Mutating a minibinder against a DUF192 domain-containing protein

The surface this binder covers is a largely nonpolar patch on a DUF192 domain-containing protein from unclassified Candidatus Micrarchaeota. Loops supply much of it, with help from helix and strand, and its side chains are mostly phenylalanine, methionine and proline.

The target sequence is: MAKILLNNKRIIAKDALIAKTFLQKMRGLMFRRKAVPIWFEFLWERRWAIHSFFVPFPFDAVFVDAEGRVVDAAERIMPFTMRITPKKSCKFLLELPAGSVGKFKIRKGDNISVLL

The starting binder, 66 residues in three helices, is: MRKYVRLFLRLQREKVRARGRTFSREDMEAAIARVEGFAADLERDGEPAGDVRELIRLLKEELAAQ

In silico complex, binder last:
Amino acid sequence: MAKILLNNKRIIAKDALIAKTFLQKMRGLMFRRKAVPIWFEFLWERRWAIHSFFVPFPFDAVFVDAEGRVVDAAERIMPFTMRITPKKSCKFLLELPAGSVGKFKIRKGDNISVLL
Amino acid sequence: MRKYVRLFLRLQREKVRARGRTFSREDMEAAIARVEGFAADLERDGEPAGDVRELIRLLKEELAAQ
């Protein structure tokens, strides 16, 4: 479990799940009744597409580069969305409950930090 | 899996209803075709597609029943 900080100050998730594999990411959201924060690390920096197939609720996705900067965000991804591609290369993905990007005013260029 | 079939169909019907139409057999066939394309994309990229293929099978059973 990890804390996720916005700009090294504001806690935006107290107990985010850390997913290291695609299966852990899928199981983190699949079969849940609501989204929980998940931090996922891709193998290398690339414009990684994601999908929400079998995620039964809307959620927000924040795409983060290897330096911890937000490069893109997708708000209110609906269930069964087949492909969401970030506008720039990313190393990390932060999945949050729908509305979180608006609530915390997460914007391109913001810093995302992970504390264990 | 049956609850994901129901969720999928509910969301498809809502999309069609938002356009002022009733969900038809042709809408179902088109939705299945899109999911088939998604499954093929996953397989081409080396990603697991078994759950998507099971959804397709169940959707086809639903289509065949009515």
């Amino acid at each position: 479990m990890a804390k996720i900080l916005l700009n090294n100050k504001r806690i935006i998730a107290k107990d985010a799940l850390i997913a290291k594999t695609f299966l852990q990411k899928m199981r983190g959201l699949m079969f849940r009744r609501k989204a929980v924060p998940i931090w996922f690390e891709f193998l290398w920096e690339r414009r990684w597409a994601i999908h929400s197939f079998f995620v039964p609720f809307p959620f927000d996705a924040v795409f983060v580069d290897a330096e911890g900067r937000v490069v893109d965000a997708a708000e209110r991804i609906m269930p069964f969305t087949m492909r969401i591609t970030p506008k720039k290369s990313c190393k990390f993905l932060l999945e949050l409950p729908a509305g979180s990007v608006g609530k915390f005013k997460i914007r391109k260029g913001d810093n995302i930090s992970v504390l264990l | 899996m049956r609850k994901y079939v129901r969720l999928f169909l509910r969301l498809q019907r809502e999309k069609v209803r938002a356009r002022g139409r009733t969900f038809s057999r042709e809408d179902m066939e088109a939705a299945i075709a899109r999911v088939e394309g998604f499954a093929a994309d996953l397989e081409r990229d080396g990603e697991p597609a078994g759950d998507v293929r099971e959804l397709i099978r169940l959707l086809k059973e639903e289509l065949a029943a009515q």

All structures and binding effects here are predicted by computation, and none is measured. Each mutant is made from the working design, the best so far, and compared with it.

The first mutant changes Y to D at position 4, in the binder's first helix, where the tyrosine lies against target F31, F54, P56 and F80. Predicted affinity falls, and no reliable bound arrangement emerges. A short, charged aspartate is probably a poor substitute for a ring among these nonpolar groups.

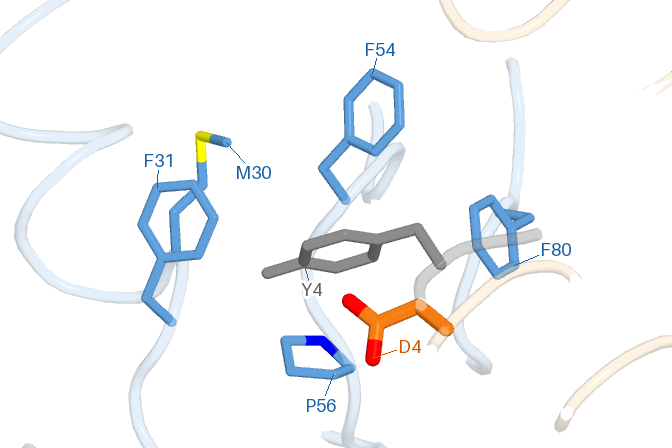
Y to D at position 4, with the old side chain gray, the new one orange, and target M30, F31, F54, P56 and F80 blue. Here and below, any dashes link polar atoms that lie close in one sampled model; the discussion ignores those that don't recur across predictions.

In the second helix, R to I at position 34 replaces an arginine that only grazes target M82. Computed binding goes down. The binder's placement becomes uncertain, and so slight a contact explains little, though a position at the rim may prefer a side chain comfortable in water.

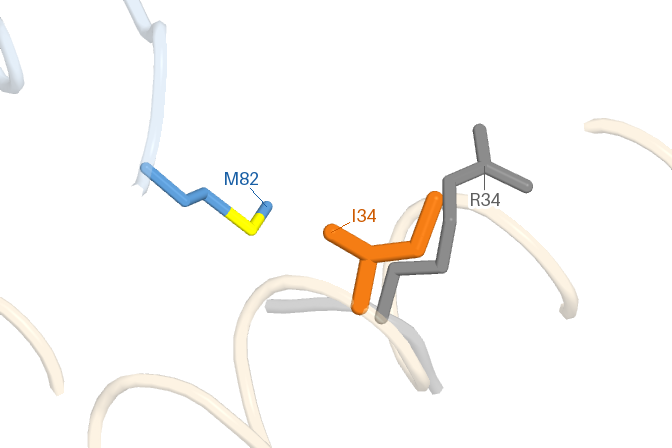
R to I at position 34, beside target M82.

Next, L to V at position 7 comes with E to H at position 47. The leucine touches target P56 and F80, while the loop glutamate brushes target H51. Predicted affinity is about the same, so neither mutation is kept. Binder V7 retains only target F80, while binder H47 meets target M26 and binder R34 settles against target M82. The gains may offset the loss.

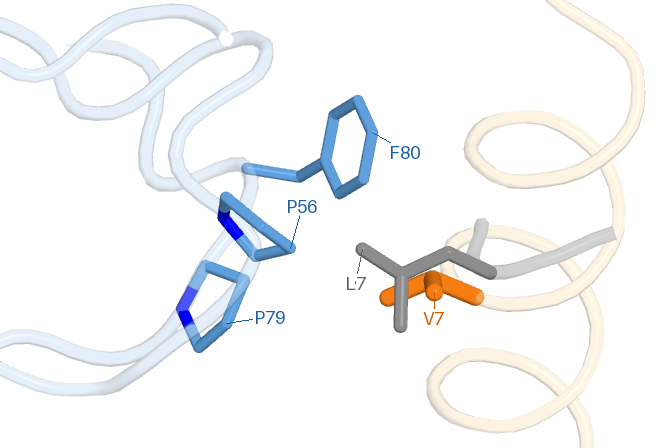
L to V at position 7, with target P56, P79 and F80.

F to Q at position 38 alters a second-helix residue seated against target H51, F53 and M82. This mutant comes out behind in the prediction and cannot be placed with confidence. Glutamine's flexible, polar side chain probably cannot reproduce the broad nonpolar face of the ring.

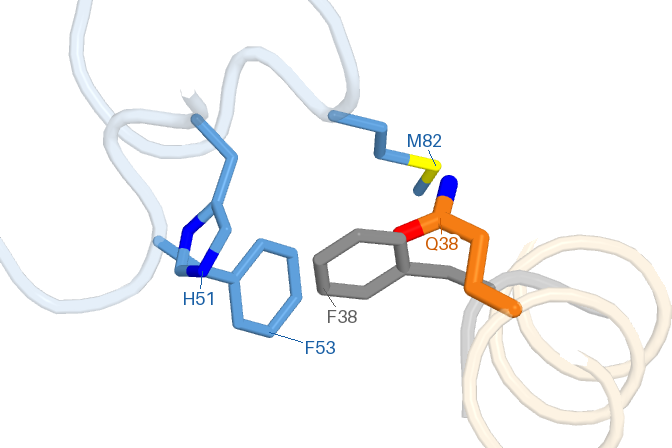
F to Q at position 38, with target H51, F53 and M82.

In the third helix, L to F at position 55 replaces a leucine resting on target F53 and F54. Predicted affinity rises sharply, and this becomes the working design. The phenylalanine keeps both partners and also reaches target F80, while binder V35 picks up target M82. The larger ring likely fills space among the target's aromatic side chains that leucine leaves open.

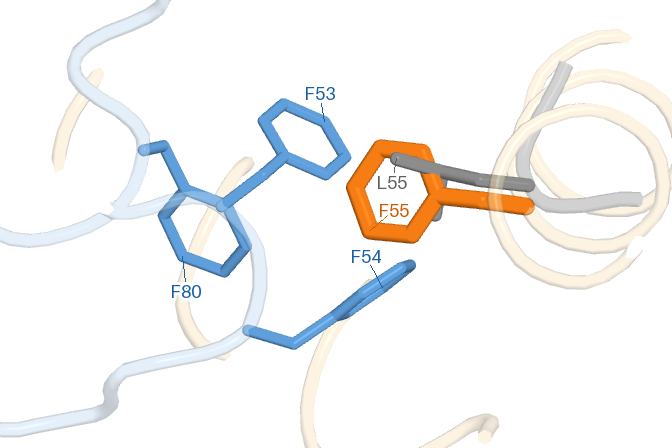
L to F at position 55, among target F53, F54 and F80.

F to E at position 8 changes a first-helix residue that leans on target F80. Computed binding goes down steeply, leaving no dependable model of the complex. The likely cost is twofold: contact between the rings disappears, and a charge arrives beside a nonpolar group.

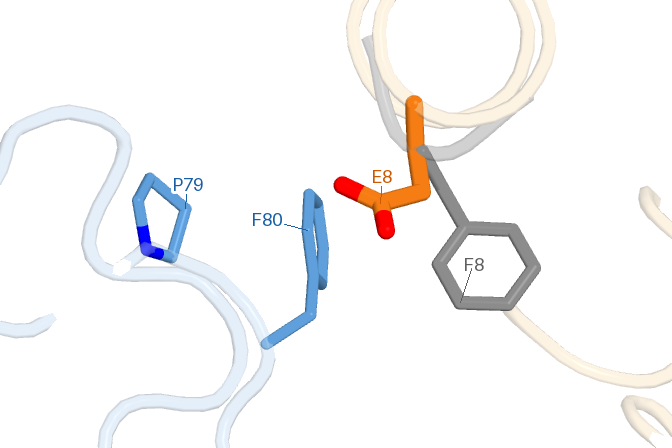
F to E at position 8, near target P79 and F80.

F to Y at position 55 adds a hydroxyl to the ring that touches target F53, F54 and F80. The mutant comes out far behind in the prediction, with its placement unresolved. Since leucine is tolerated here and phenylalanine preferred, the site may offer the hydroxyl neither room nor a hydrogen-bond partner.

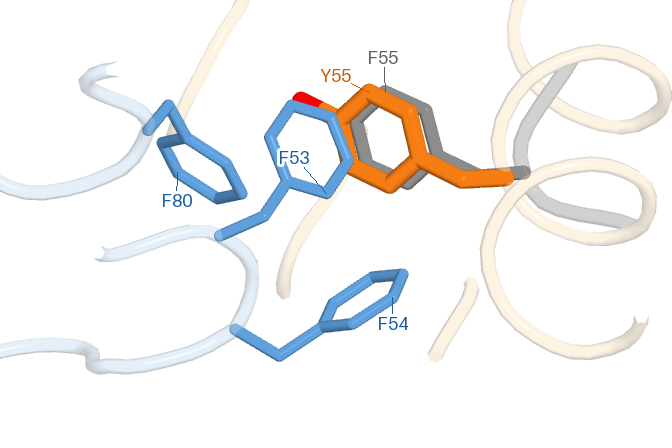
F to Y at position 55, with target F53, F54 and F80.

P to K at position 48 replaces a loop proline lying against target M26. Computed binding holds about level, and the proline stays. The lysine finds no lasting partner, and binder V35 loses target M82, which suggests that neither contact contributes much in this design.

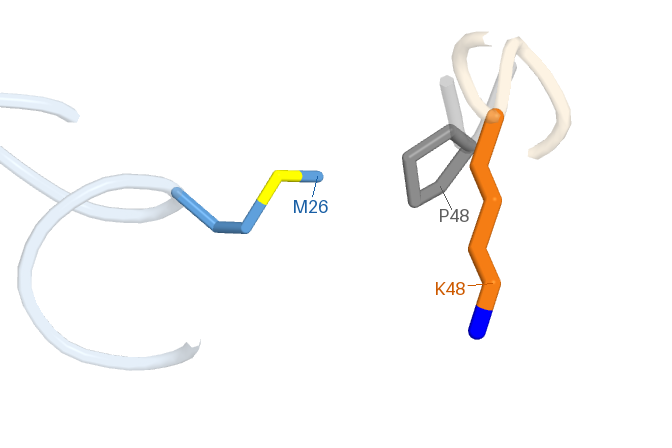
P to K at position 48, beside target M26.

Another mutant combines L to N at position 42 with F to Y at position 55. The leucine skims target H51, and the phenylalanine meets target F53, F54 and F80. Predicted affinity falls a long way, and the bound arrangement is unclear. The tyrosine already causes a large drop alone, so this says little about the asparagine.

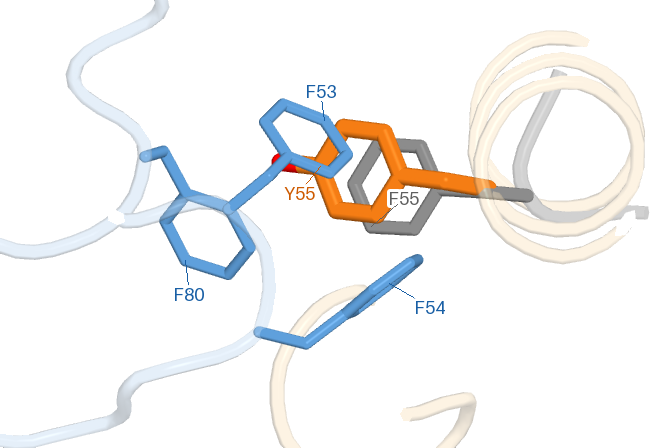
F to Y at position 55 in the double mutant, with target F53, F54 and F80.

M to L at position 1 is paired with L to Y at position 7. The methionine touches target F54, and the leucine touches target P56 and F80. Together they come out behind in the prediction. Binder L1 adds target F31 and binder Y7 adds target P79, but binder L11 loses target P79 and binder V35 loses target M82. The bulky tyrosine may displace its neighbor, although the two mutations cannot be separated. New contacts can come at the expense of existing ones.

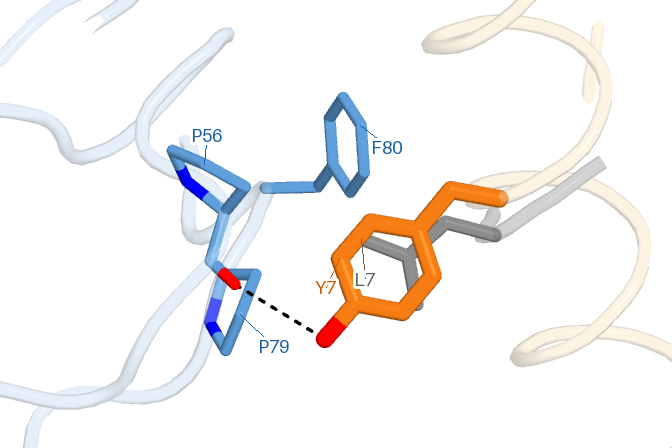
L to Y at position 7, with target P56, P79 and F80.

In the third helix, D to G at position 51 accompanies V to T at position 52. The aspartate lies against target F31 and F54, and the valine against target F53 and F54. Predicted affinity hardly moves, and the pair is set aside. The glycine now just grazes target F54, and the threonine only brushes the valine's partners. Binder L11 also loses target F80, and binder V35 loses target M82. These thinner contacts do not explain the even result.

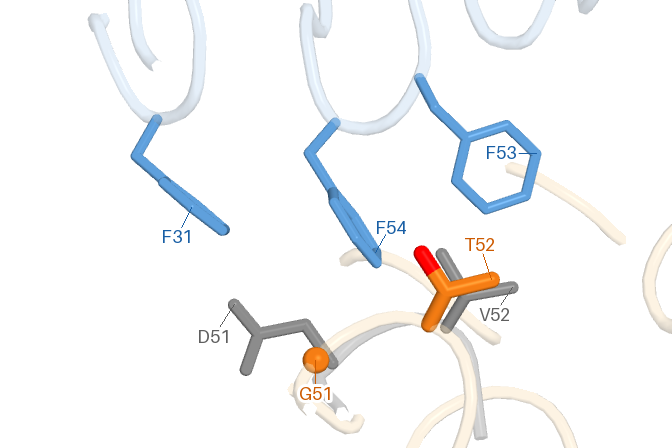
D to G at position 51 and V to T at position 52, with target F31, F53 and F54.

Y to L at position 4 and F to L at position 38 are tried together. The tyrosine spans target F31, F54, P56 and F80, while the phenylalanine covers target H51, F53 and M82. Computed binding goes down heavily, with no trustworthy placement. Leucine is nonpolar, so ring size or shape probably matters at one or both positions.

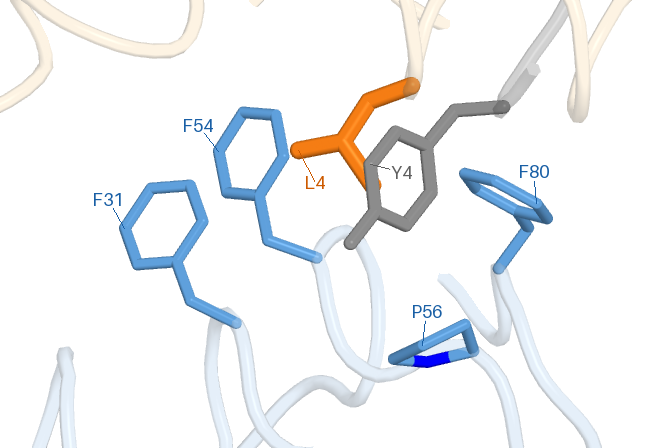
Y to L at position 4, with target F31, F54, P56 and F80.

F to I at position 38 then comes with L to N at position 42, replacing the ring on target H51, F53 and M82 and the leucine at the edge of target H51. This pair finishes far behind in the prediction, and the complex is poorly defined. Every replacement of binder F38 has accompanied a loss, consistent with a need for its ring, though the asparagine could also weaken the helix.

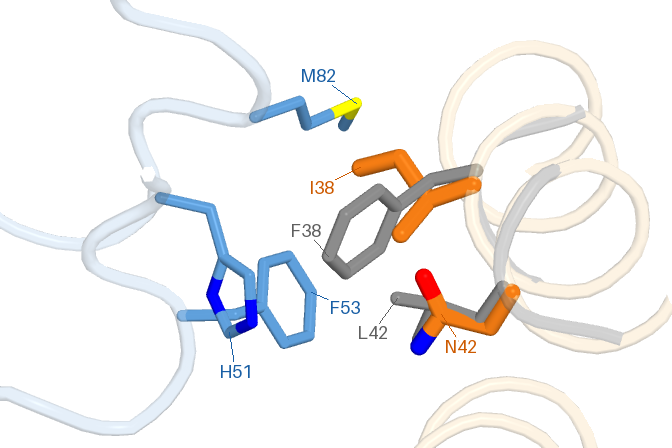
F to I at position 38 and L to N at position 42, with target H51, F53 and M82.

L to S at position 11 changes a first-helix residue that covers target P79 and F80. Predicted affinity falls. The serine makes no persistent contact, and binder Y4, L7 and V52 lose target F80, P56 and F53, respectively. The leucine may therefore help seat the binder as a whole.

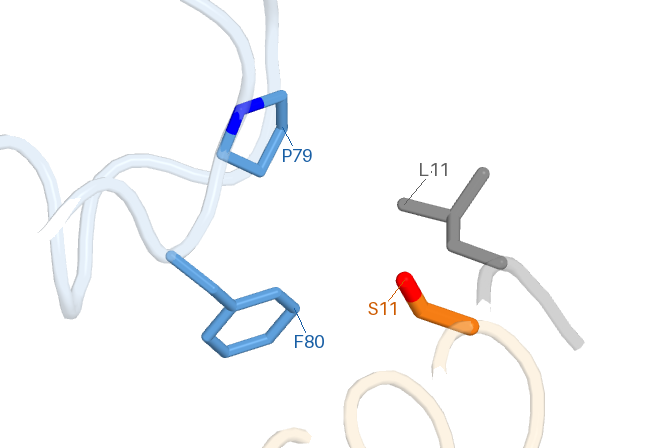
L to S at position 11, near target P79 and F80.

R to E at position 34 is joined by V to T at position 35. The arginine scarcely reaches target M82, while the valine touches target F53 and M82. Computed binding goes up, and both mutations enter the working design. The glutamate rests against target M82, and the threonine keeps only target F53. Binder P48 gains target F22 as binder L11 loses target F80. A small shift in seating may be responsible, but neither mutation can be credited alone.

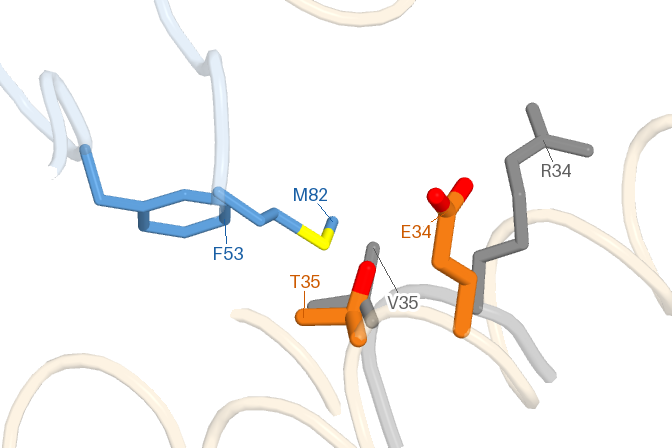
R to E at position 34 and V to T at position 35, with target F53 and M82.

D to L at position 51 replaces the aspartate beside target F31 and F54. The mutant comes out ahead in the prediction and is carried forward. Leucine touches the same rings, so the gain probably lies in chemistry: it covers them without the cost of stripping water from a charge. The earlier glycine, in a pair that left predicted affinity level, also removed the charge but supplied no side chain to cover them.

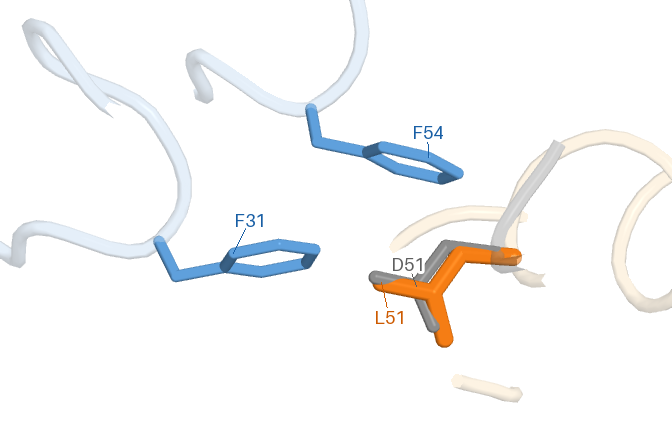
D to L at position 51, with target F31 and F54.

E to F at position 34 puts a ring where glutamate meets target M82. Predicted affinity falls sharply, and the binder has no well-defined position. Taken with the earlier isoleucine, this suggests that bulky nonpolar residues suit the site poorly, even with a methionine next door.

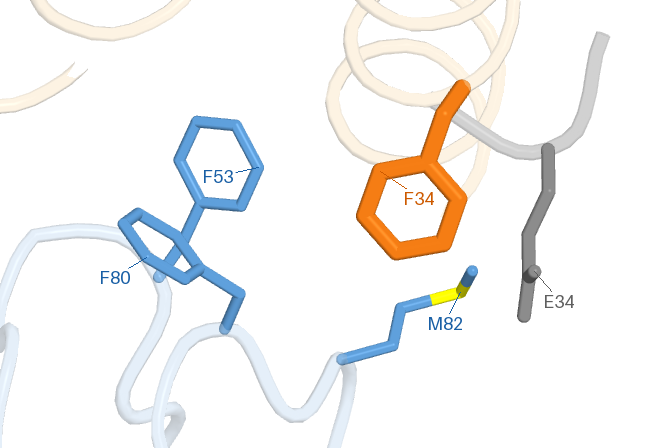
E to F at position 34, with target F53, F80 and M82.

E to R at position 34 comes with E to T at position 47. These glutamates touch target M82 and M26, respectively. Computed binding goes up, and the working design takes both mutations. Each new residue keeps its predecessor's partner, so the contacts offer no explanation. Shedding negative charge near nonpolar groups may help at either position.

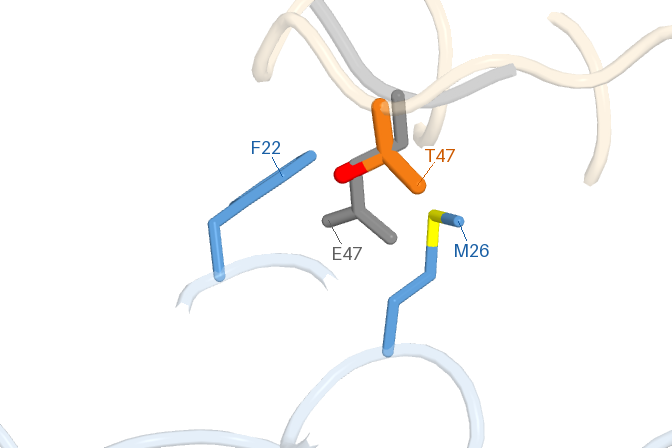
E to T at position 47, near target F22 and M26.

Y to F at position 4 is combined with L to K at position 7. The tyrosine contacts target F31, F54, P56 and F80, and the leucine shares the last two. The mutant comes out far behind in the prediction. Yet all those contacts survive, the lysine forms a hydrogen bond to the backbone of target P56, and binder L11 regains target F80. Partly burying the lysine's charge may cost more than the bond repays, though the missing tyrosine hydroxyl could matter too.

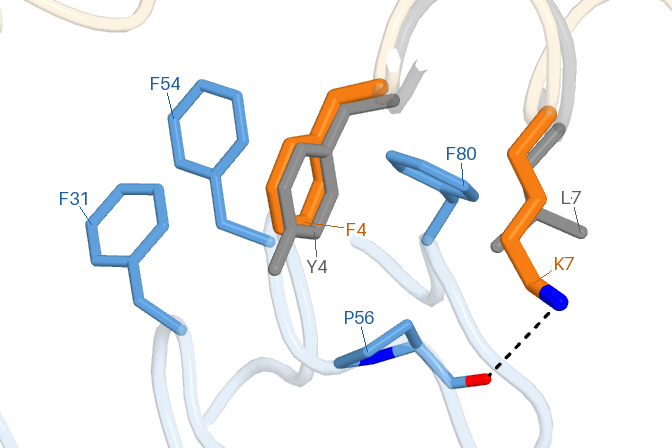
Y to F at position 4 and L to K at position 7, with target F31, F54, P56 and F80.

The best design overall carries V to T at position 35, E to T at position 47, D to L at position 51 and L to F at position 55, with position 34 back at its original arginine. It comes out far ahead of the start in the prediction, and its interface is modelled with confidence.

Its sequence is: MRKYVRLFLRLQREKVRARGRTFSREDMEAAIARTEGFAADLERDGTPAGLVREFIRLLKEELAAQ

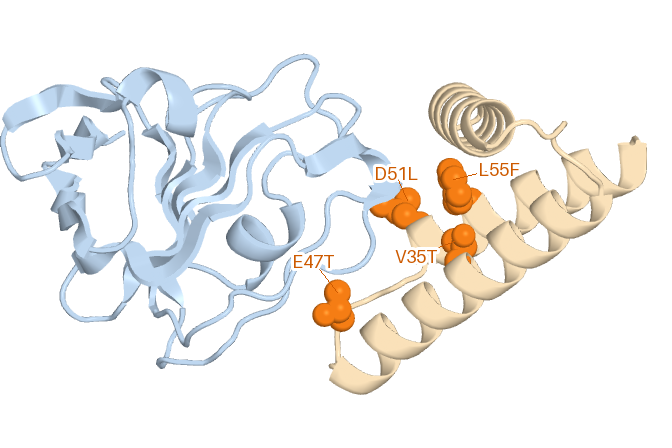
The final complex, with the target pale blue, the binder pale orange, and side chains that differ from the start as orange spheres.

Against this target, the predictions favor a core of aromatic binder residues: Y4 against target F31, F54, P56 and F80; F8 against target F80; F38 against target H51, F53 and M82; and F55 against target F53, F54 and F80. Around these, they favor leucines at binder positions 7, 11 and 51. At the margins, binder R34 and T35 meet target M82 and F53, and binder T47 and P48 cover target M26 and F22, though their separate contributions are less certain.

The predictions argue against replacing the core rings with charged or smaller side chains, adding a hydroxyl at binder position 55, shrinking position 11 to serine, or placing a bulky nonpolar residue at position 34. Lysine and tyrosine at position 7 are also suspect, although each appears only alongside another mutation. What they favor overall is close nonpolar packing against the target's phenylalanines, with charge left at the rim.